# Designing a minibinder against PtsN

The starting design is a 75-residue minibinder that rests two helices against PtsN, a PTS IIA-like nitrogen-regulatory protein from a gammaproteobacterium. All structures and binding effects here are computed, not measured.

Target sequence: MQISEILSSDSVLCGQSCSSKKSTLEELSKLLADTDPSISYIEVFDCLIAREKLGSTGLGKGVAIPHGRFKGGKKTIAAFIQLQHGINYDAIDDAPVDILFALLVPEDSTDEHLKILSHLAELFSNNETLEQLRSESSIDRIYKILTG

Starting design: GREEVRRRIREVDELIRQLFIPAIKVMFAFDEAYAQIGGGEKVRLVREYQATRGKYKEISRILNEMKRELEAMLQ

In silico complex, binder last:
């Protein structure tokens, strides 16, 4: 599975000024819900928040992968935000988070997300890639880095 | 000498970078187990996961402190 199959350039934002974990998750929820008018962003937000309460999805190096299994979902969908300034996220290295790649996975999905997460792990483990994502101001260029 | 210190910094940096993948894998394993376990065992699993995250935070703090100490030796 390729990132381009789950991420539209319409679901990518950059240079965002969200200042808290909660407001950033709300913005990501709106991006995710915009992919399907039958999806309520409030229900997506509740889903992402519920998962975060089990343990922050901030994985270090300024990266978070907010995610959840969504009962109303038919396929995996994604959204991406690059923040202008890092936010407190209770990340595993206590560093501020400024790169967020959100995932909604169908509740009955078993193996689909493992391939996506393996790809994201490789992508975000590369420090040069992270610096490119942080310095870029073009949504189209960010989309290309993410899907490349 | 200074080159040995720089080599040590690169080694610590590599260890910090290497923490990223295991953290993701632990998160995946937790998510999969959480989806399959029921009832009161979920509470125990969450507690264990949060404790594991705490240990990762401590390791990350120690590695970053080591790096800062090594960098100070170059000043």
């Amino acid at each position: 599975m390729q990132i381009s199959e789950i991420l539209s350039s319409d679901s990518v934002l950059c240079g965002q000024s969200c200042s808290s974990k909660k407001s950033t998750l709300e913005e990501l929820s709106k991006l995710l819900a915009d992919t399907d008018p039958s999806i309520s962003y409030i229900e997506v937000f509740d889903c992402l928040i519920a998962r975060e309460k089990l343990g922050s999805t901030g994985l270090g190096k300024g990266v978070a992968i907010p995610h959840g299994r969504f009962k109303g979902g038919k396929k995996t969908i994604a959204a991406f935000i690059q923040l202008q300034h890092g936010i407190n996220y209770d990340a595993i290295d206590d560093a501020p988070v400024d790169i967020l790649f959100a995932l909604l996975v169908p509740e009955d999905s078993t193996d689909e997300h493992l391939k996506i997460l393996s790809h994201l792990a490789e992508l975000f483990s590369n420090n040069e890639t992270l610096e490119q994502l942080r310095s870029e101001s073009s949504i189209d260029r960010i989309y290309k880095i993410l899907t490349g | 000498g200074r080159e040995e210190v720089r080599r040590r910094i690169r080694e610590v940096d590599e260890l910090i970078r290497q923490l990223f993948i295991p953290a993701i894998k632990v998160m995946f394993a937790f998510d999969e187990a959480y989806a399959q376990i029921g009832g009161g065992e979920k509470v125990r699993l969450v507690r264990e996961y949060q404790a594991t995250r705490g240990k990762y935070k401590e390791i990350s703090r120690i590695l970053n402190e080591m790096k800062r100490e090594l960098e100070a030796m170059l000043q």

On the binder's first helix, F20, I24, M27 and F28 cover a largely nonpolar target surface around L59, L117 and A121. Binder F30 lies against target R51 and L54, while D31 and E32 form salt bridges with target R51 and R69, respectively. The second helix meets the target's loops around S56 and D90.

Each design is made from, and compared with, the best so far, called the incumbent. Substitutions always refer to the binder.

## The polar rim

Does E32A/R53L improve or worsen binding?

Prediction: Neither; it looks neutral. The binder gives up salt bridges to target R69 and D90, along with backbone hydrogen bonds, so these links appear dispensable. The starting design stays.

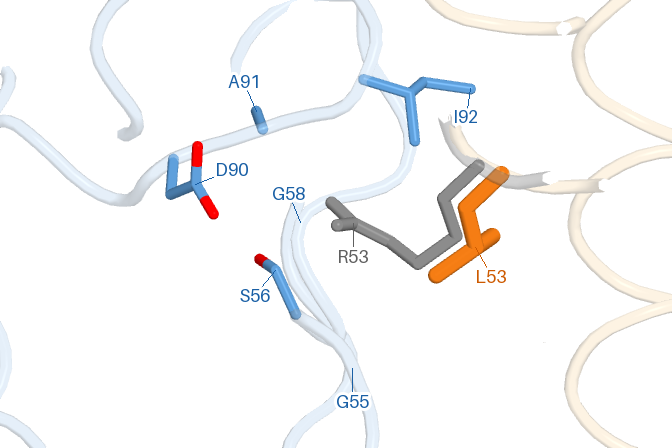
R53L near target G55, S56 and D90, with the old side chain gray, the new one orange and target residues blue. Here and below, any dashes link polar atoms that lie close in one sampled model; the text counts only contacts that most of the models share.

Would one anticipate weaker binding from I24R/F30L/R53K?

Prediction: Yes, far weaker. The complex cannot be modelled reliably, so the new contacts are unknown. Arginine brings charge toward nonpolar target L59 and A121, a plausible cost, but the substitutions cannot be judged separately.

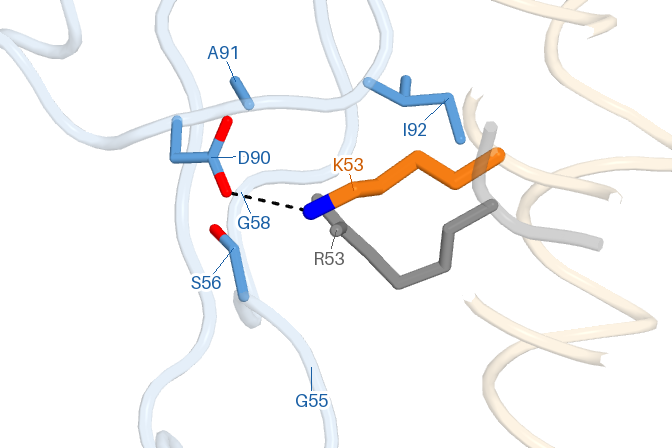
R53K near target S56, D90 and I92.

Would E32D hurt binding?

Prediction: No, likely no real effect. The shorter acid keeps the salt bridge to target R69 and adds a hydrogen bond to H113, without displacing the incumbent.

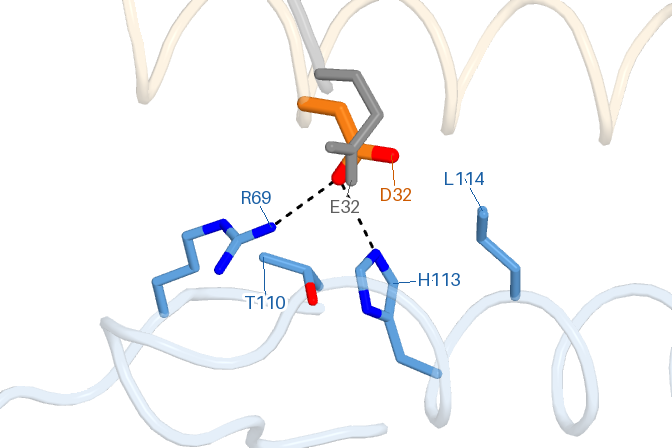
E32D near target R69 and H113.

Is E32Y/E48R at least as good as the incumbent?

Prediction: Yes, it matches it, but is not kept. Neither new side chain holds a target contact. The bridge to target R69 goes, while binder R61 gains one to target D94.

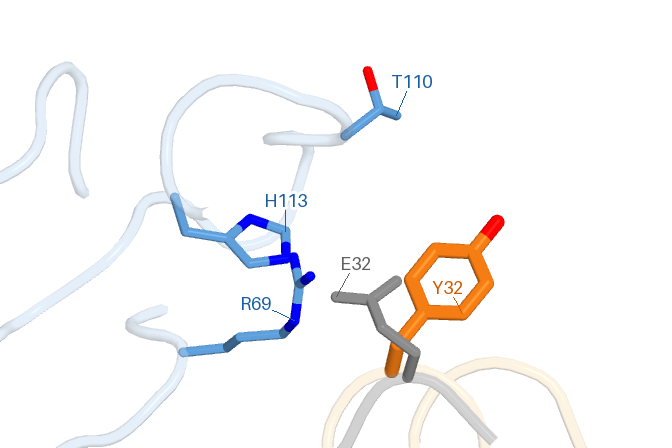
E32Y near target R69, T110 and H113.

## The nonpolar patch and the target's L54 region

Does I24L/N64H retain, exceed or fall short of the incumbent's binding?

Prediction: It exceeds it and becomes the incumbent. Leucine keeps isoleucine's contacts with target L59 and A121 and also reaches L117 and L120, while binder H64 only grazes target D93. Fuller nonpolar packing is the likely reason, though neither substitution is tested alone.

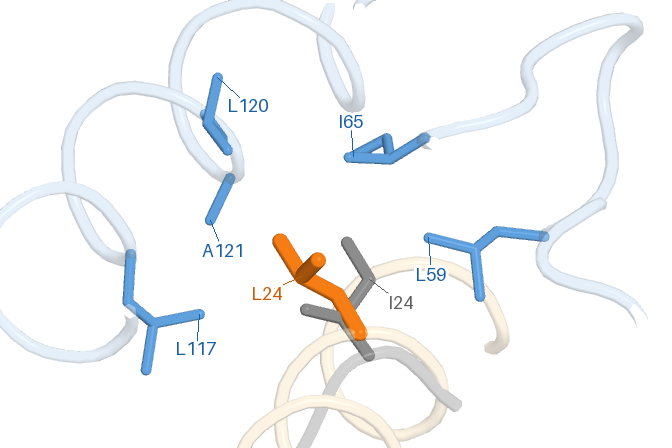
I24L among target L59, L117, L120 and A121.

Is Q50R expected to strengthen or weaken binding?

Prediction: Neither; it stays about the same. On the second helix, arginine keeps glutamine's hydrogen bond to the target's L54 backbone and adds one at K53, but binder V46 loses contact with target L54. The incumbent stands.

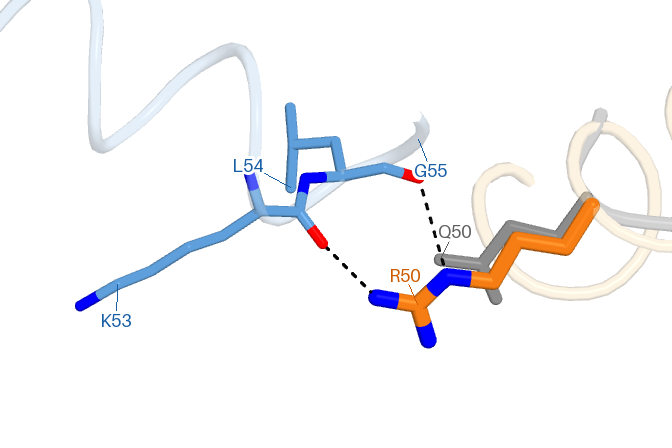
Q50R near target K53 and L54.

Does F30L/A35L/Q50N improve or worsen binding?

Prediction: It worsens it greatly. Binder L35 still meets target R69, and N50 preserves the backbone hydrogen bond. Binder L30, however, loses phenylalanine's hold on target R51 and L54, making it the main suspect.

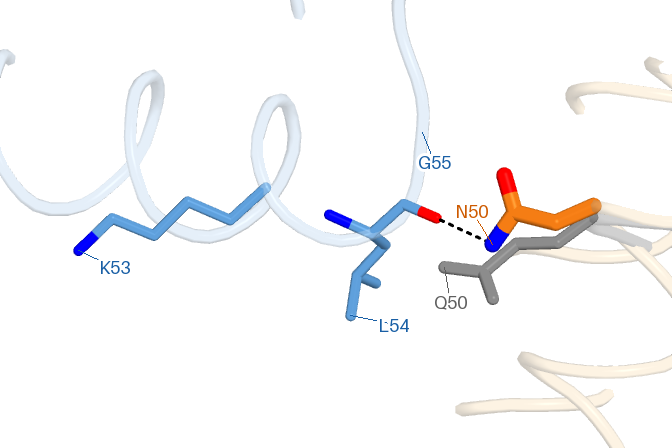
Q50N near target K53, L54 and G55.

Would one anticipate weaker binding from I21D/Q50I?

Prediction: Yes, weaker binding is anticipated. Binder residue 21 shifts from target S125 to A121, placing a charge by a nonpolar side chain. Isoleucine cannot make glutamine's hydrogen bond to the target's L54 backbone. Either change could be responsible.

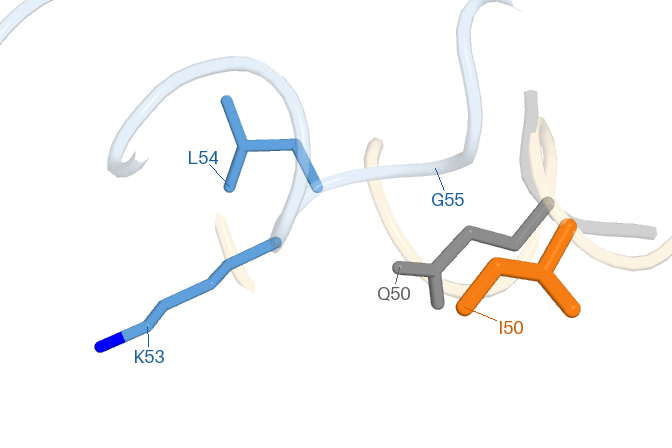
Q50I near target K53, L54 and G55.

Would F30L alone hurt binding?

Prediction: Yes, severely. Leucine still touches target L54 but loses R51. A flat aromatic ring can lie against arginine as leucine cannot, which may explain the drop. This substitution could also account for much of the loss in both earlier designs containing it.

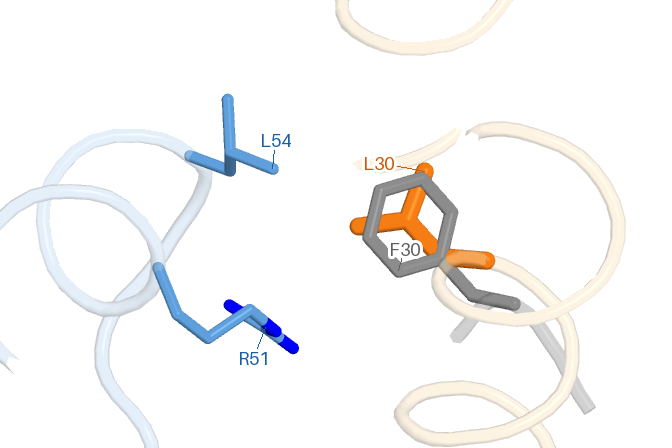
F30L near target R51 and L54.

Is F20S/F28Y at least as good as the incumbent?

Prediction: No, it falls far short. Binder F20 spans target L59, K61, V63, F124 and S125, whereas serine merely brushes L59. Binder Y28 trades contacts with target H113 and L120 for S118 and backbone hydrogen bonds. The vacated phenylalanine site seems the likelier cost.

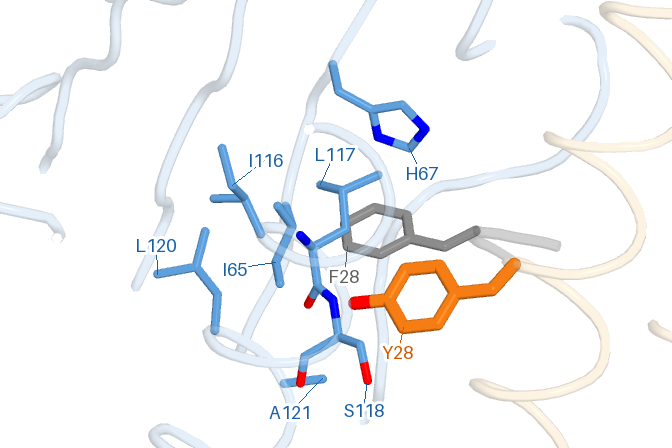
F28Y near target L117, S118 and L120.

## Around the target's R51, H67 and L59

Does D31S retain, exceed or fall short of the incumbent's binding?

Prediction: It exceeds it and is carried forward. Serine gives up aspartate's salt bridge with target R51 and its contact with H113, yet hydrogen-bonds to both R51 and H67. A small neutral group may be cheaper to strip of water than a carboxylate.

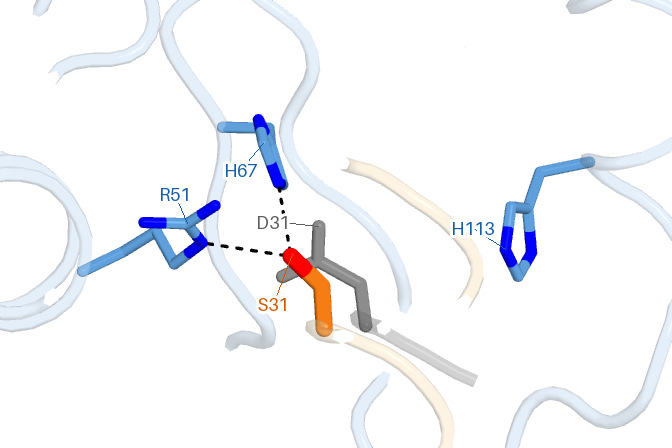
D31S near target R51, H67 and H113.

Is L24Q expected to strengthen or weaken binding?

Prediction: It weakens it. Glutamine hydrogen-bonds to the target's L117 backbone but loses leucine's packing against L117 and L120. An amide probably suits this greasy site poorly.

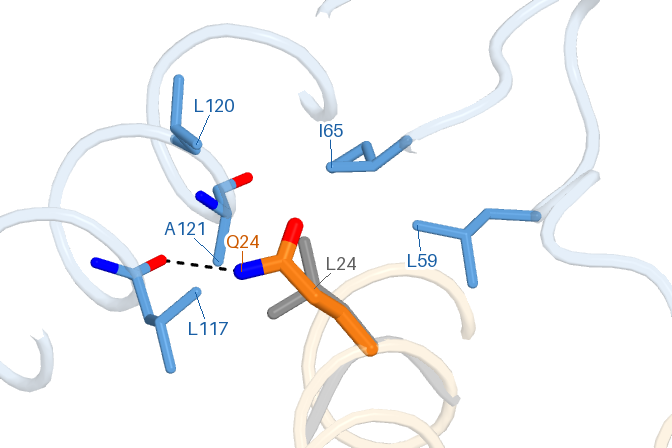
L24Q among target L59, I65, L117 and L120.

Does F30Y improve or worsen binding?

Prediction: It worsens it. Tyrosine loses target R51 and only skims L54. The added hydroxyl may keep the ring from seating, so being aromatic is apparently not enough.

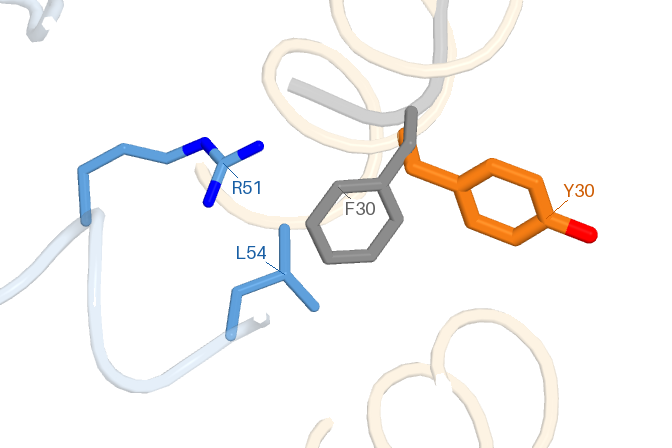
F30Y near target R51 and L54.

Would one anticipate weaker binding from F20L/A23I?

Prediction: No, comparable binding is anticipated. Leucine keeps target L59 and S125 and gains K61, but loses V63, A121 and F124. Isoleucine settles against target L59 and I92, which alanine hardly reaches, perhaps compensating. The incumbent remains.

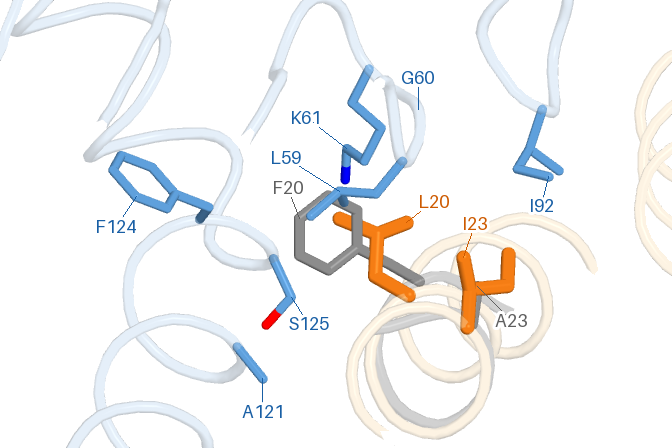
F20L/A23I near target L59, I92, F124 and S125.

## The outer loops and the helix near the target's A121

Would I21M/K57Q hurt binding?

Prediction: No, likely no real effect, and it is not kept. Methionine retains target A121 and adds S118. Glutamine stays against target I92 but drops lysine's salt bridges to D90 and D94, again suggesting that these peripheral charge pairs matter little.

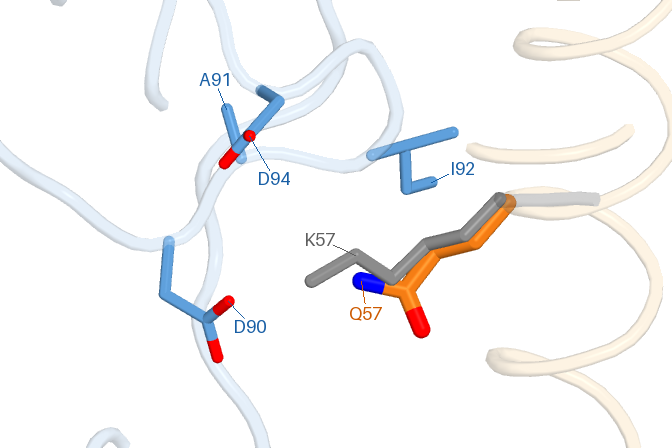
K57Q near target D90, I92 and D94.

Is R17K/F20W/A35E at least as good as the incumbent?

Prediction: Yes, it matches it, without replacing it. Tryptophan covers much the same site as phenylalanine and hydrogen-bonds to the target's G60 backbone. Lysine loses arginine's hydrogen bond to target S125, and glutamate meets target R69 but lies near the like-charged E107. Gains and losses may cancel.

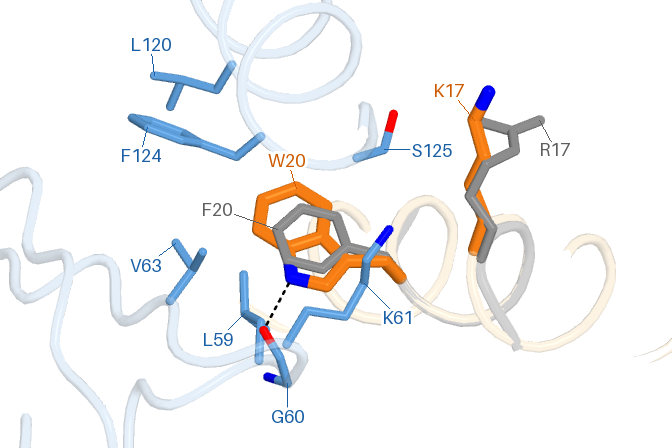
R17K/F20W near target G60, V63, F124 and S125.

Does P22I/Q50R/Y56Q retain, exceed or fall short of the incumbent's binding?

Prediction: It exceeds it and becomes the incumbent. Arginine again adds a hydrogen bond to the target's K53 backbone, though it was neutral alone earlier. Glutamine touches target I92 as tyrosine did, and binder residue 22 has no lasting target contact either way. Removing proline may steady the first helix, but the contacts do not settle the cause.

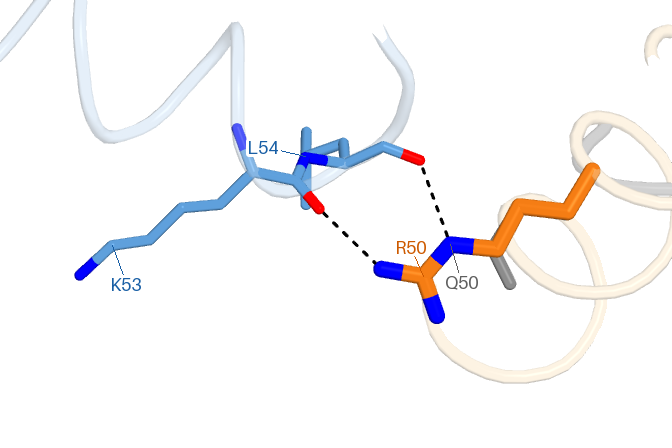
Q50R near target K53 and L54.

Is F28Y alone expected to strengthen or weaken binding?

Prediction: Neither, so the incumbent stands. Tyrosine keeps target H67 and L117 while losing I65 and L103. This tolerance points to F20S as the earlier pair's problem, although the binder has changed since.

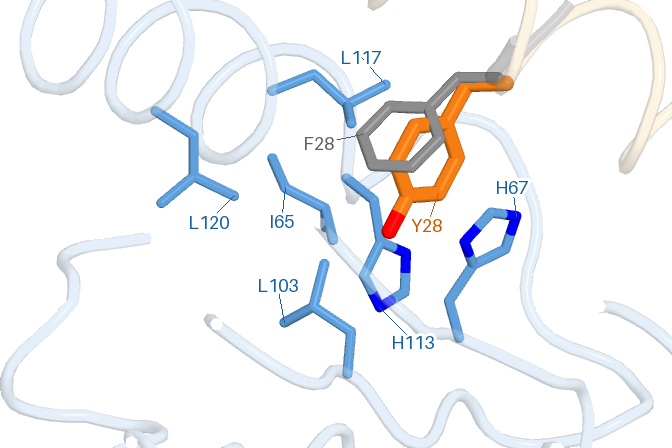
F28Y near target I65, H67, L103 and L117.

Does L24Y improve or worsen binding?

Prediction: Neither; it looks neutral and is not kept. Tyrosine makes the same hydrogen bond to the target's L117 backbone as glutamine did, but preserves all of leucine's packing. Nonpolar coverage seems to be what counts here.

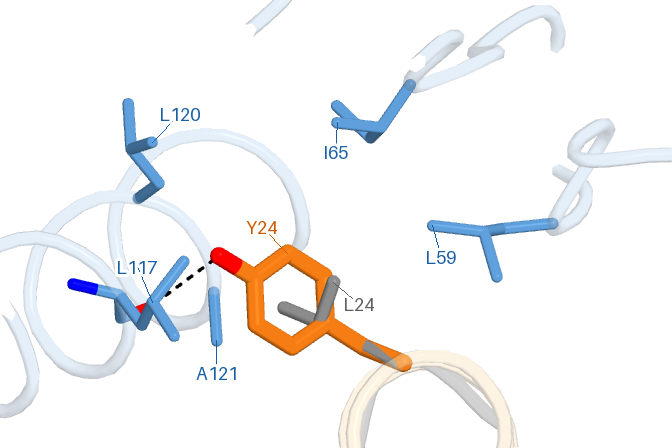
L24Y among target L59, I65, L117, L120 and A121.

## The whole interface

The best design carries P22I/I24L/D31S/Q50R/Y56Q/N64H. It is predicted to bind far better than the start, with a confidently modelled interface.

Final design: GREEVRRRIREVDELIRQLFIIALKVMFAFSEAYAQIGGGEKVRLVREYRATRGKQKEISRILHEMKRELEAMLQ

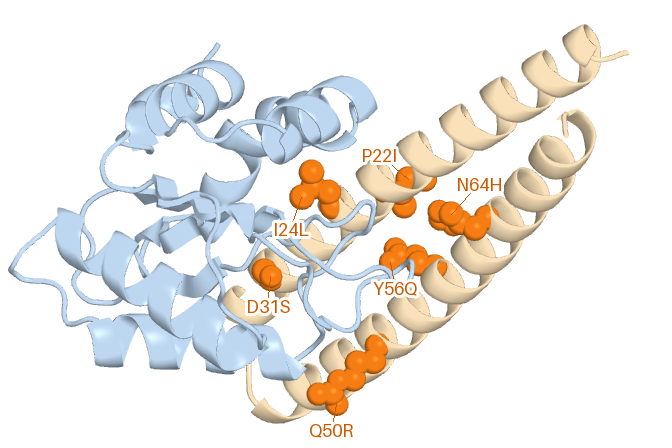
The final complex, with the target pale blue, the binder pale orange and side chains that differ from the start as orange spheres.

The predictions favor broad nonpolar coverage of the target surface around L59, L117 and F124. Binder position 20 suits a large hydrophobe: phenylalanine, or tryptophan or leucine alongside other substitutions. Position 24 takes leucine or tyrosine, and position 28 takes phenylalanine or tyrosine.

Against target R51 and L54, the predictions single out phenylalanine at binder position 30, with serine preferred to aspartate at 31. Every design that holds up also keeps a hydrogen-bond donor at binder position 50, facing the target's L54 backbone. The salt bridges from binder positions 32, 53 and 57 appear optional.

Avoid leucine or tyrosine at binder position 30 and glutamine at 24. Serine at 20, aspartate at 21, arginine at 24 and isoleucine at 50 also look unfavorable, although each appears only in combination.